Mutational analysis of a minibinder designed against acyl carrier protein

The target was acyl carrier protein from the Burkholderia cepacia complex: MNRKQIIFDVVRQVSSESTHTDTHVRIAPESLLYQDLGLDSLKMVEVFVELERKLGVTMDESLILDLTTFHDLLSAFGEN

The starting design was a 67-residue minibinder: SEIQNILKLVRKHRAPEVMRYAKHLFKHAIIQMSKDAGIPLDEKAFKDYVDNITADELEALTEFFLN

All structures and effects on binding were computed rather than measured, each outcome reflecting how a predictive model judged the interface.

The first round introduced E2Y/K8I/R20I into the binder. In helix 1, E2 had hydrogen-bonded to target S41 and K8 had grazed target L42; in helix 2, R20 had formed salt bridges with target E52 and E61 and a hydrogen bond to the M59 backbone. The variant scored below the starting design. Y2 and I20 kept only packing contacts, with target S41 and E61 respectively, so lost polar interactions were a likely cause.

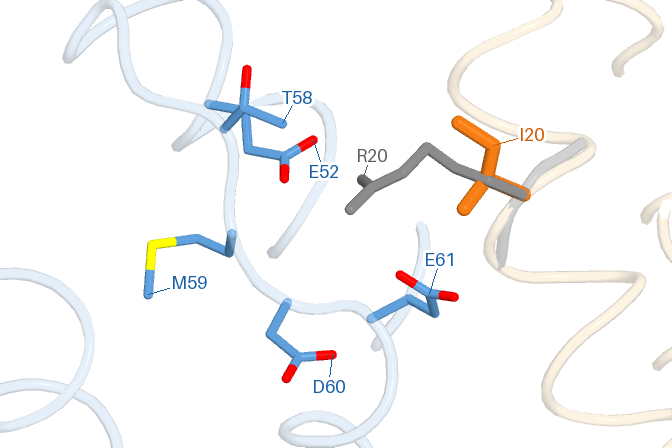
R20I is shown near target E52, M59 and E61, with the old side chain gray, the new one orange and target residues blue. The close-ups each come from a single predicted structure, whose polar contacts are dashed; the description keeps to bonds found in a majority of the models.

Round 2 combined K8I/Y21K. Binder Y21, in helix 2, had rested against target V45, F48, V49, E61 and I64 while hydrogen-bonding to E52. Predicted affinity was lower. K21 formed a salt bridge with target E52, but binder R20 lost its bonds to target E52 and M59, and lysine probably suited this largely nonpolar patch less well.

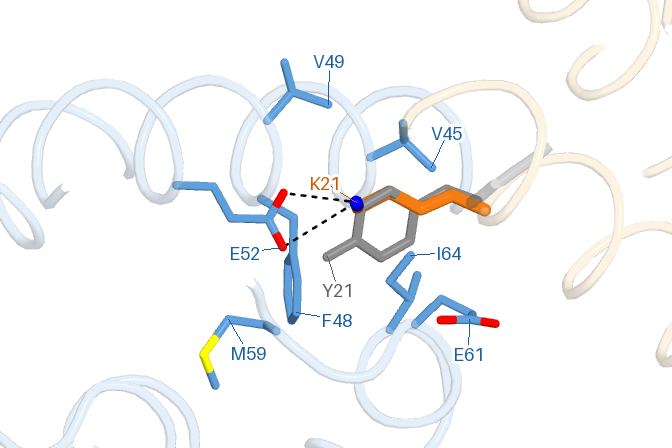
Y21K is shown among target V45, F48, V49, E52, E61 and I64.

In round 3, N5G/Y21S/L25F altered the same tyrosine along with N5, which had hydrogen-bonded to target D40, and L25, which had touched target L65. The variant came out far behind in the prediction. It could not be placed reliably on the target, perhaps because serine left the nonpolar patch uncovered and glycine destabilized helix 1.

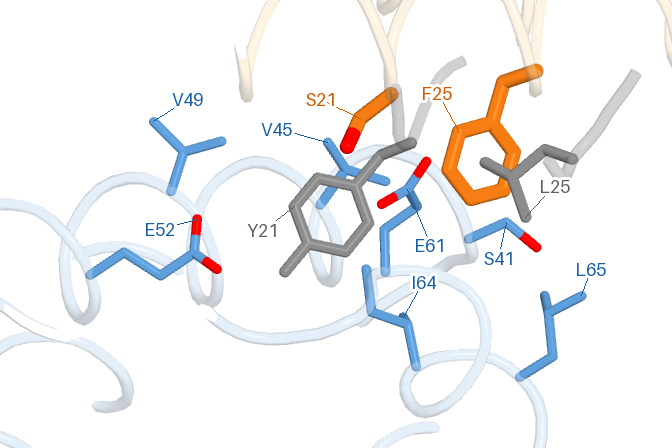
Y21S and L25F are shown with target S41, V45, E52, I64 and L65.

Round 4 tested E2D/N5Y/L25A, at positions that had contacted target S41, D40 and L65, respectively. These mutations were predicted to diminish binding greatly. No dependable binding mode emerged, so contacts could not reveal which mattered most.

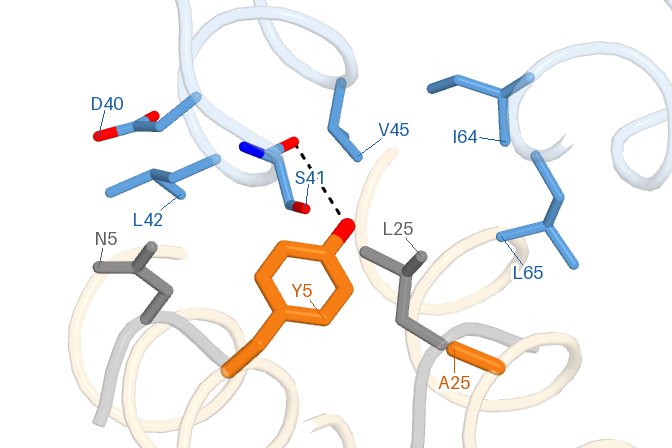
N5Y and L25A are shown with target D40, L42, I64 and L65.

K8I/L25F, in round 5, replaced side chains lying near target L42 and against target L65. The pair scored below the parent sequence. I8 now met target L42 and F25 spread across target S41, V45, I64 and L65, while binder E2 lost its hydrogen bond. The added nonpolar contact apparently did not compensate.

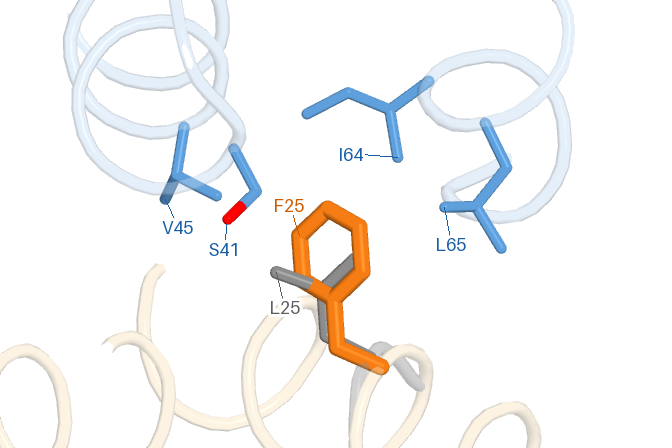
L25F is shown beside target S41, V45, I64 and L65.

Round 6 applied E2A/N5D/L25A to the binder's partners for target S41, D40 and L65. Predicted affinity was much lower, and the binder's placement was uncertain. Repulsion between the new D5 and target D40 may have contributed.

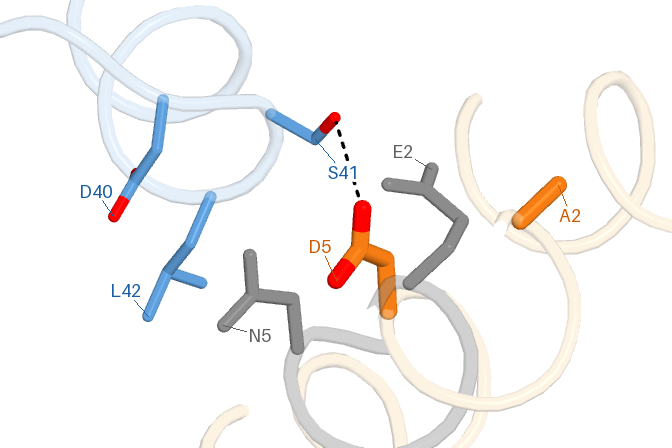
N5D and E2A are shown near target D40, S41 and L42.

In round 7, Y21R/H24L changed the tyrosine over the nonpolar patch and a helix 2 histidine that had touched target E61, S62 and L65. The variant scored far below the parent sequence. Its orientation was unresolved, although placing a charge among the target's hydrophobic residues was a plausible cost.

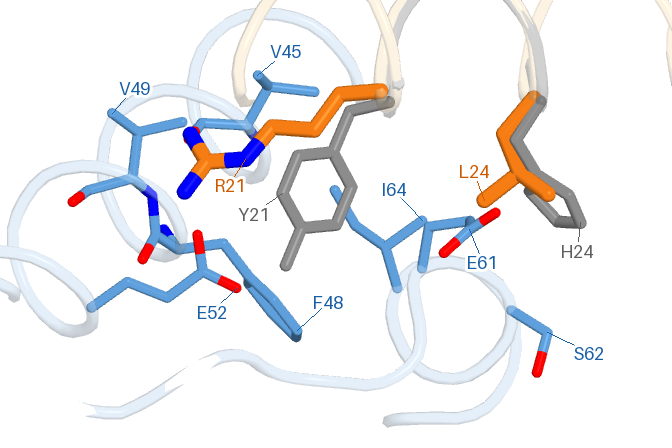
Y21R/H24L is laid onto the earlier design's pose, near target V45, F48, E52, E61 and S62.

Round 8 introduced E17R/H24V/A55P. Binder E17 had only brushed target V49, H24 had lain against target E61, S62 and L65, and A55, in helix 4, had made no consistent contact. The combination was predicted to boost binding and became the parent sequence. R17 formed salt bridges with target E52 and E61 and a hydrogen bond to the M59 backbone, taking over the E52 and M59 interactions from binder R20. V24 met target E61 and L65, while P55 remained uninvolved. Reversing a negative charge beside the target's glutamates seemed the likeliest benefit, though no mutation was tested alone.

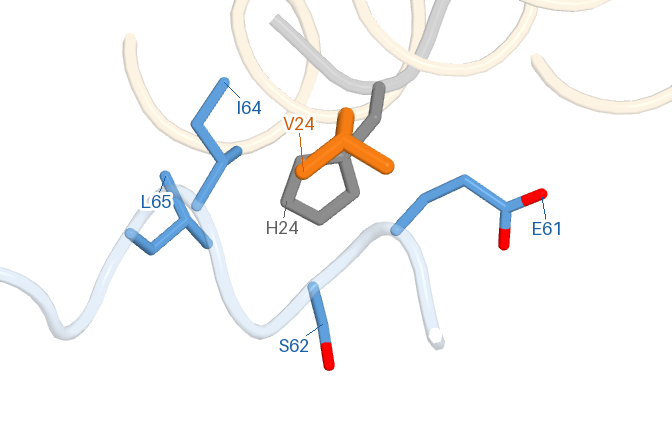
H24V is shown with target E61, S62, I64 and L65.

Round 9 examined Y21K alone, removing the ring that covered target V45, F48, V49 and I64. Predicted affinity was far lower. K21 paired with target E52 and E61, but binder R17 lost its hold on target E61 and M59. The lysine probably competed with that arginine while covering the hydrophobic surface poorly.

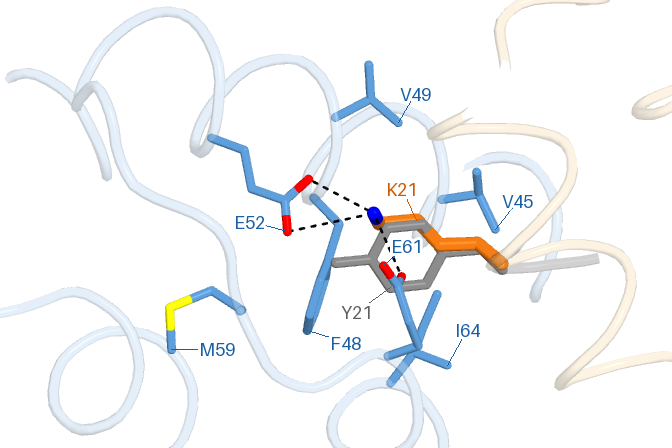
Y21K is shown near target V45, F48, E52, M59 and E61.

In round 10, L9I/V24D/H28W altered binder L9, which had rested on target L42 and V45, and V24 and H28, which had both touched target L65. The variant came out well behind in the prediction. I9 kept the same partners, but D24 lost target E61, W28 made no lasting contact, and binder Y21 slipped from target F48 and V49. Repulsion between D24 and target E61 may have shifted helix 2.

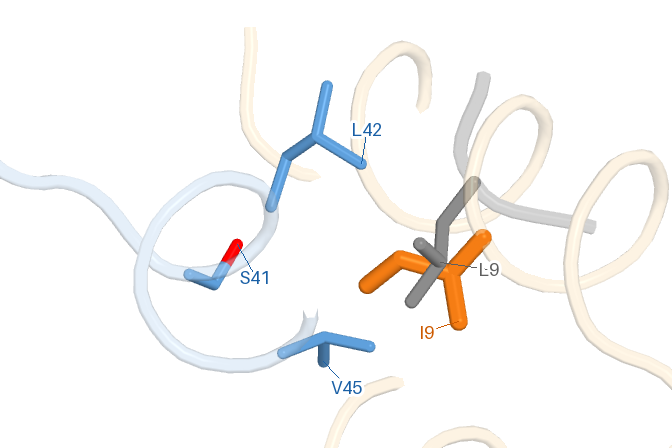
L9I is shown beside target S41, L42 and V45.

Round 11 made the single mutation V18Y, where the helix 2 valine had scarcely reached target V45 and V49. It scored above the parent sequence and was retained. Y18 lay against target V45, E46 and V49, and binder H13 gained contact with E46, while the salt bridge to target E52 passed from binder R17 back to R20. The larger ring presumably filled space that valine had left open.

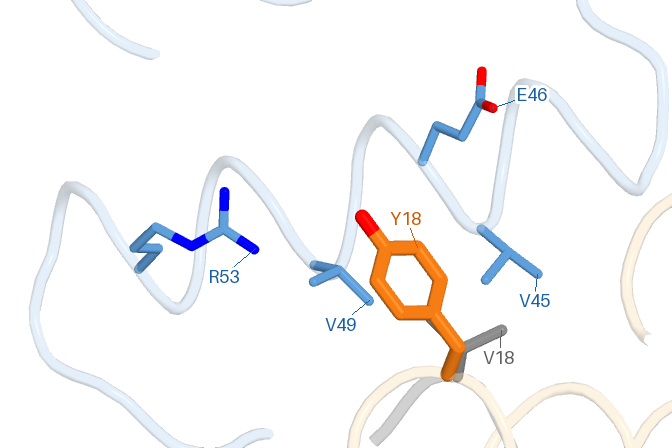
V18Y is shown with target V45, E46, V49 and R53.

L25Y followed in round 12, at a leucine that by then only skimmed target S41, V45, I64 and L65. Predicted binding was essentially unchanged, and the mutation was not kept. Y25 sat more closely on those residues, but binder E2 lost its hydrogen bond to target S41, possibly offsetting any gain.

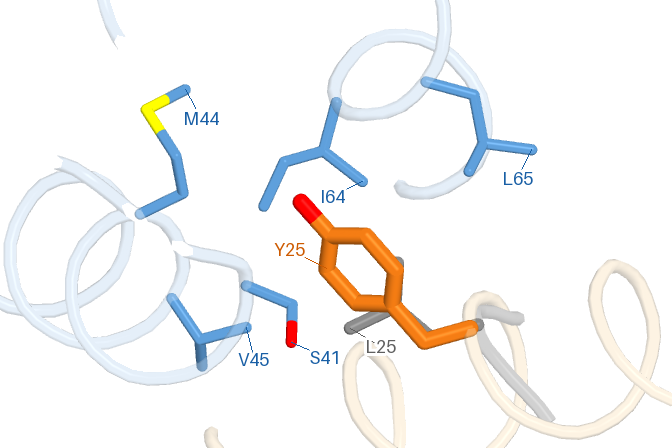
L25Y is shown near target S41, M44, V45, I64 and L65.

Round 13 tested R17D/Y18S/T54S. Binder R17 had been touching target V49, Y18 had covered target V45, E46 and V49, and the loop residue T54 had no regular partner. The set was predicted to diminish binding sharply. D17 still met target V49, but S18 hardly reached the surface. Both the missing ring and a negative charge near the target's glutamates could have been responsible.

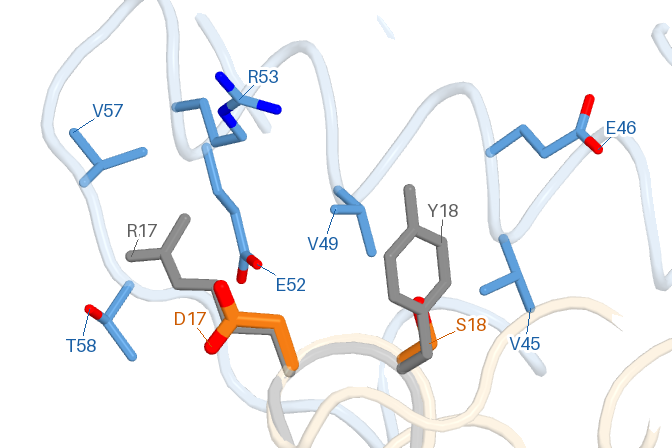
Y18S and R17D are shown with target V45, E46, V49 and E52.

In round 14, V24A shortened a side chain that had contacted target E61 and L65. The variant scored about level with the parent sequence, which was left as it stood. A24 kept only target E61, while binder L25 settled against target I64, suggesting that valine's extra bulk was dispensable.

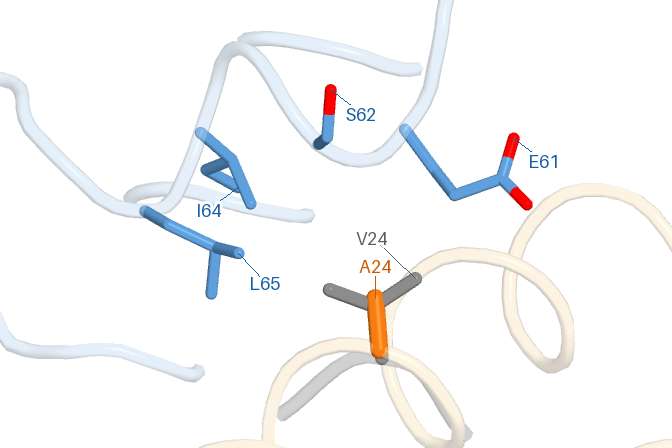
V24A is shown beside target E61, S62, I64 and L65.

Round 15 combined R20K/Y21L. Binder R20 had bonded to target E52, E61 and the M59 backbone, and Y21 had spanned the nonpolar patch with a hydrogen bond to target E52. The pair came out ahead in the prediction and was carried forward. K20 kept the salt bridge to target E61, L21 nestled against target V45, F48, E61 and I64, and binder R17 regained its bonds to target E52 and M59. Leucine may have preserved the hydrophobic contact while leaving R17 more room, although the two mutations were not separated.

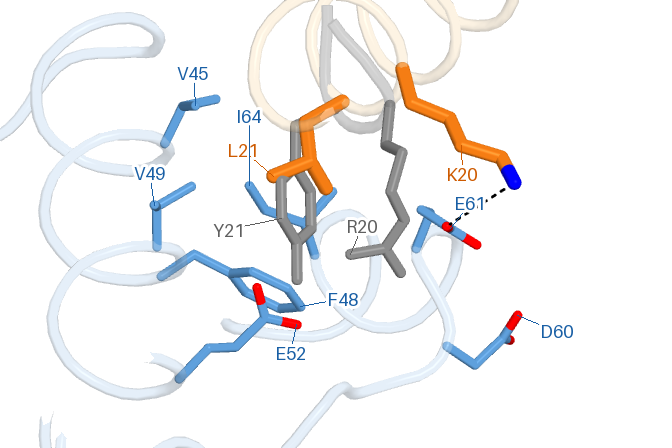
Y21L and R20K are shown among target V45, F48, E52, E61 and I64.

R17I/V24D, in round 16, replaced the arginine bonded to target E52, E61 and M59 and the valine beside target E61 and L65. Predicted affinity was much lower. No trustworthy complex was obtained, but removing a positive charge and adding a negative one probably suited this acidic surface badly.

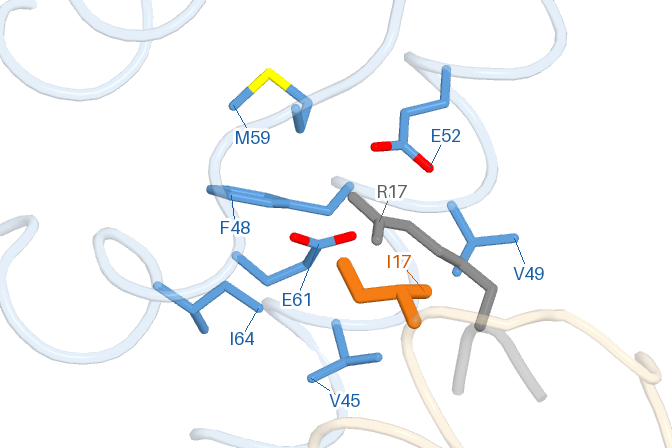
R17I is shown near target F48, E52, M59 and E61.

Round 17 introduced N5I/R17N/L21N, at positions facing the target's D40, its glutamates and its nonpolar patch, respectively. The variant scored far below the parent sequence and had no well-defined position on the target. Short, neutral and polar, asparagine could presumably replace neither the charge of R17 nor the hydrophobicity of L21.

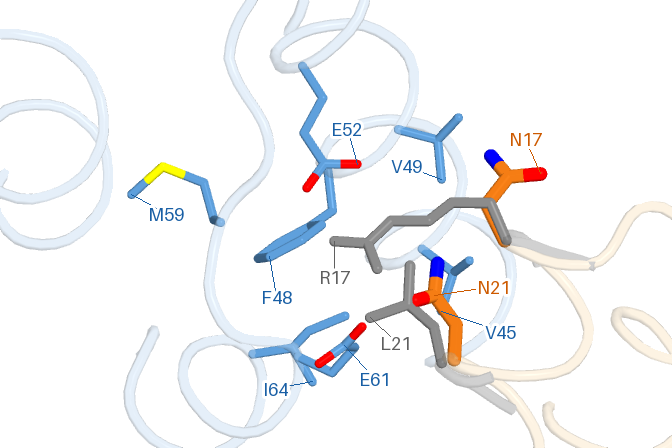
L21N and R17N are laid onto the earlier design's pose, near target V45, F48, E52, E61 and I64.

In round 18, N5K/R17K/Y18T changed binder N5, beside target D40; R17, bridging target E52 and E61; and Y18, over target V45, E46 and V49. The variant came out far behind in the prediction. K5 gained a salt bridge to target D40 and K17 reproduced the arginine's polar bonds, but T18 made only glancing contact, and binder K12 and H13 lost their bonds to target E46. This pointed to loss of the tyrosine without isolating it.

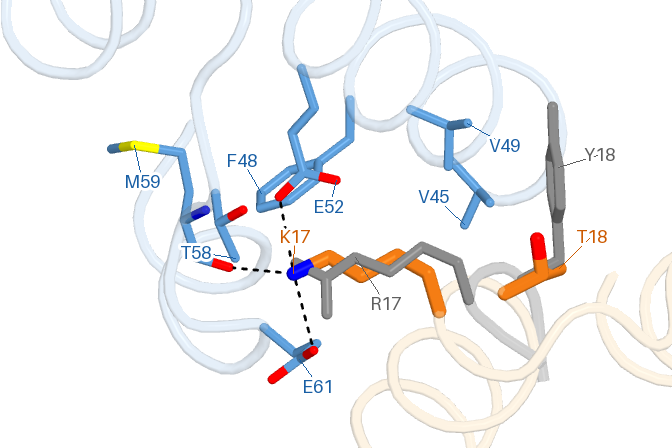
R17K and Y18T are shown with target V45, V49, E52, M59 and E61.

Round 19 tested L9R/R17F/L21E. Binder L9 had covered target L42 and V45, R17 had paired with the target's glutamates, and L21 had lain on target V45, F48, E61 and I64. The mutations were predicted to diminish binding severely, and the modelled arrangement was unreliable. They probably inverted the chemical match, setting charges on hydrophobic surfaces and a nonpolar ring beside acids.

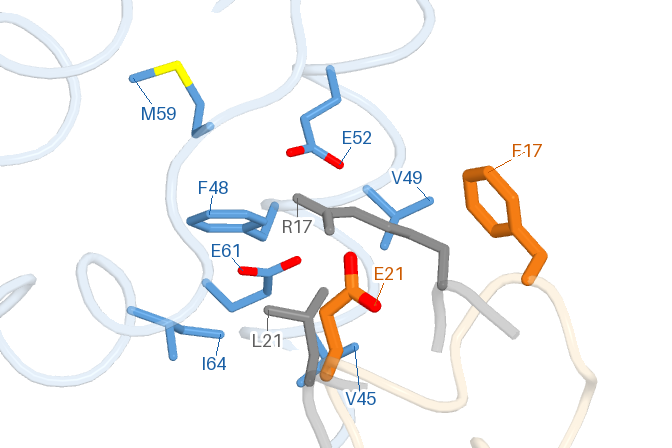
L21E and R17F are laid onto the earlier design's pose, near target V45, F48, E52, M59 and E61.

The best design was that of round 15, carrying E17R/V18Y/R20K/Y21L/H24V/A55P. It scored far above the starting design, and its interface was predicted with confidence.

Its sequence was: SEIQNILKLVRKHRAPRYMKLAKVLFKHAIIQMSKDAGIPLDEKAFKDYVDNITPDELEALTEFFLN

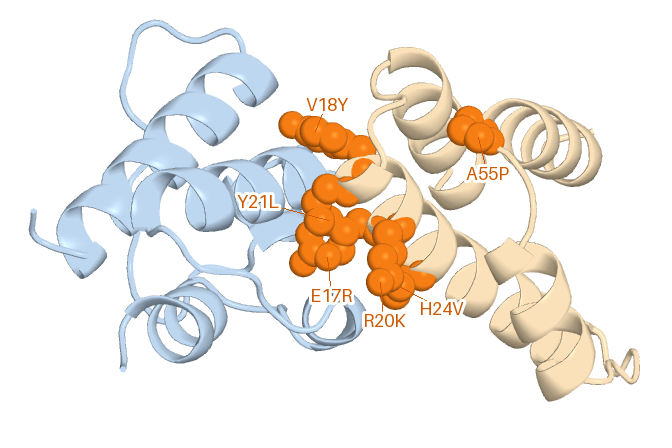
The whole final complex is shown with the target pale blue, the binder pale orange and side chains differing from the start as orange spheres.

Overall, the predictions favored a binder that covered the target's hydrophobic patch and met the surrounding acids with positive charges. Helix 2 carried most of this interface: arginine at position 17 engaged target E52, E61 and the M59 backbone, tyrosine at 18 covered target V45, E46 and V49, a basic residue at 20 paired with target E61, and leucine at 21 lay on target V45, F48 and I64. Valine or alanine served at binder position 24, with H28 resting on target L65. On the other side, binder N5 met target D40, L9 covered target L42 and V45, and K12 and H13 bonded to target E46.

The predictions disfavored variants with charged or small polar residues at binder position 21, small residues at 18, acidic or neutral replacements for R17, or aspartate at 24, although of these only lysine at 21 was tested alone. Aromatic residues at binder position 25 added contact without raising predicted affinity.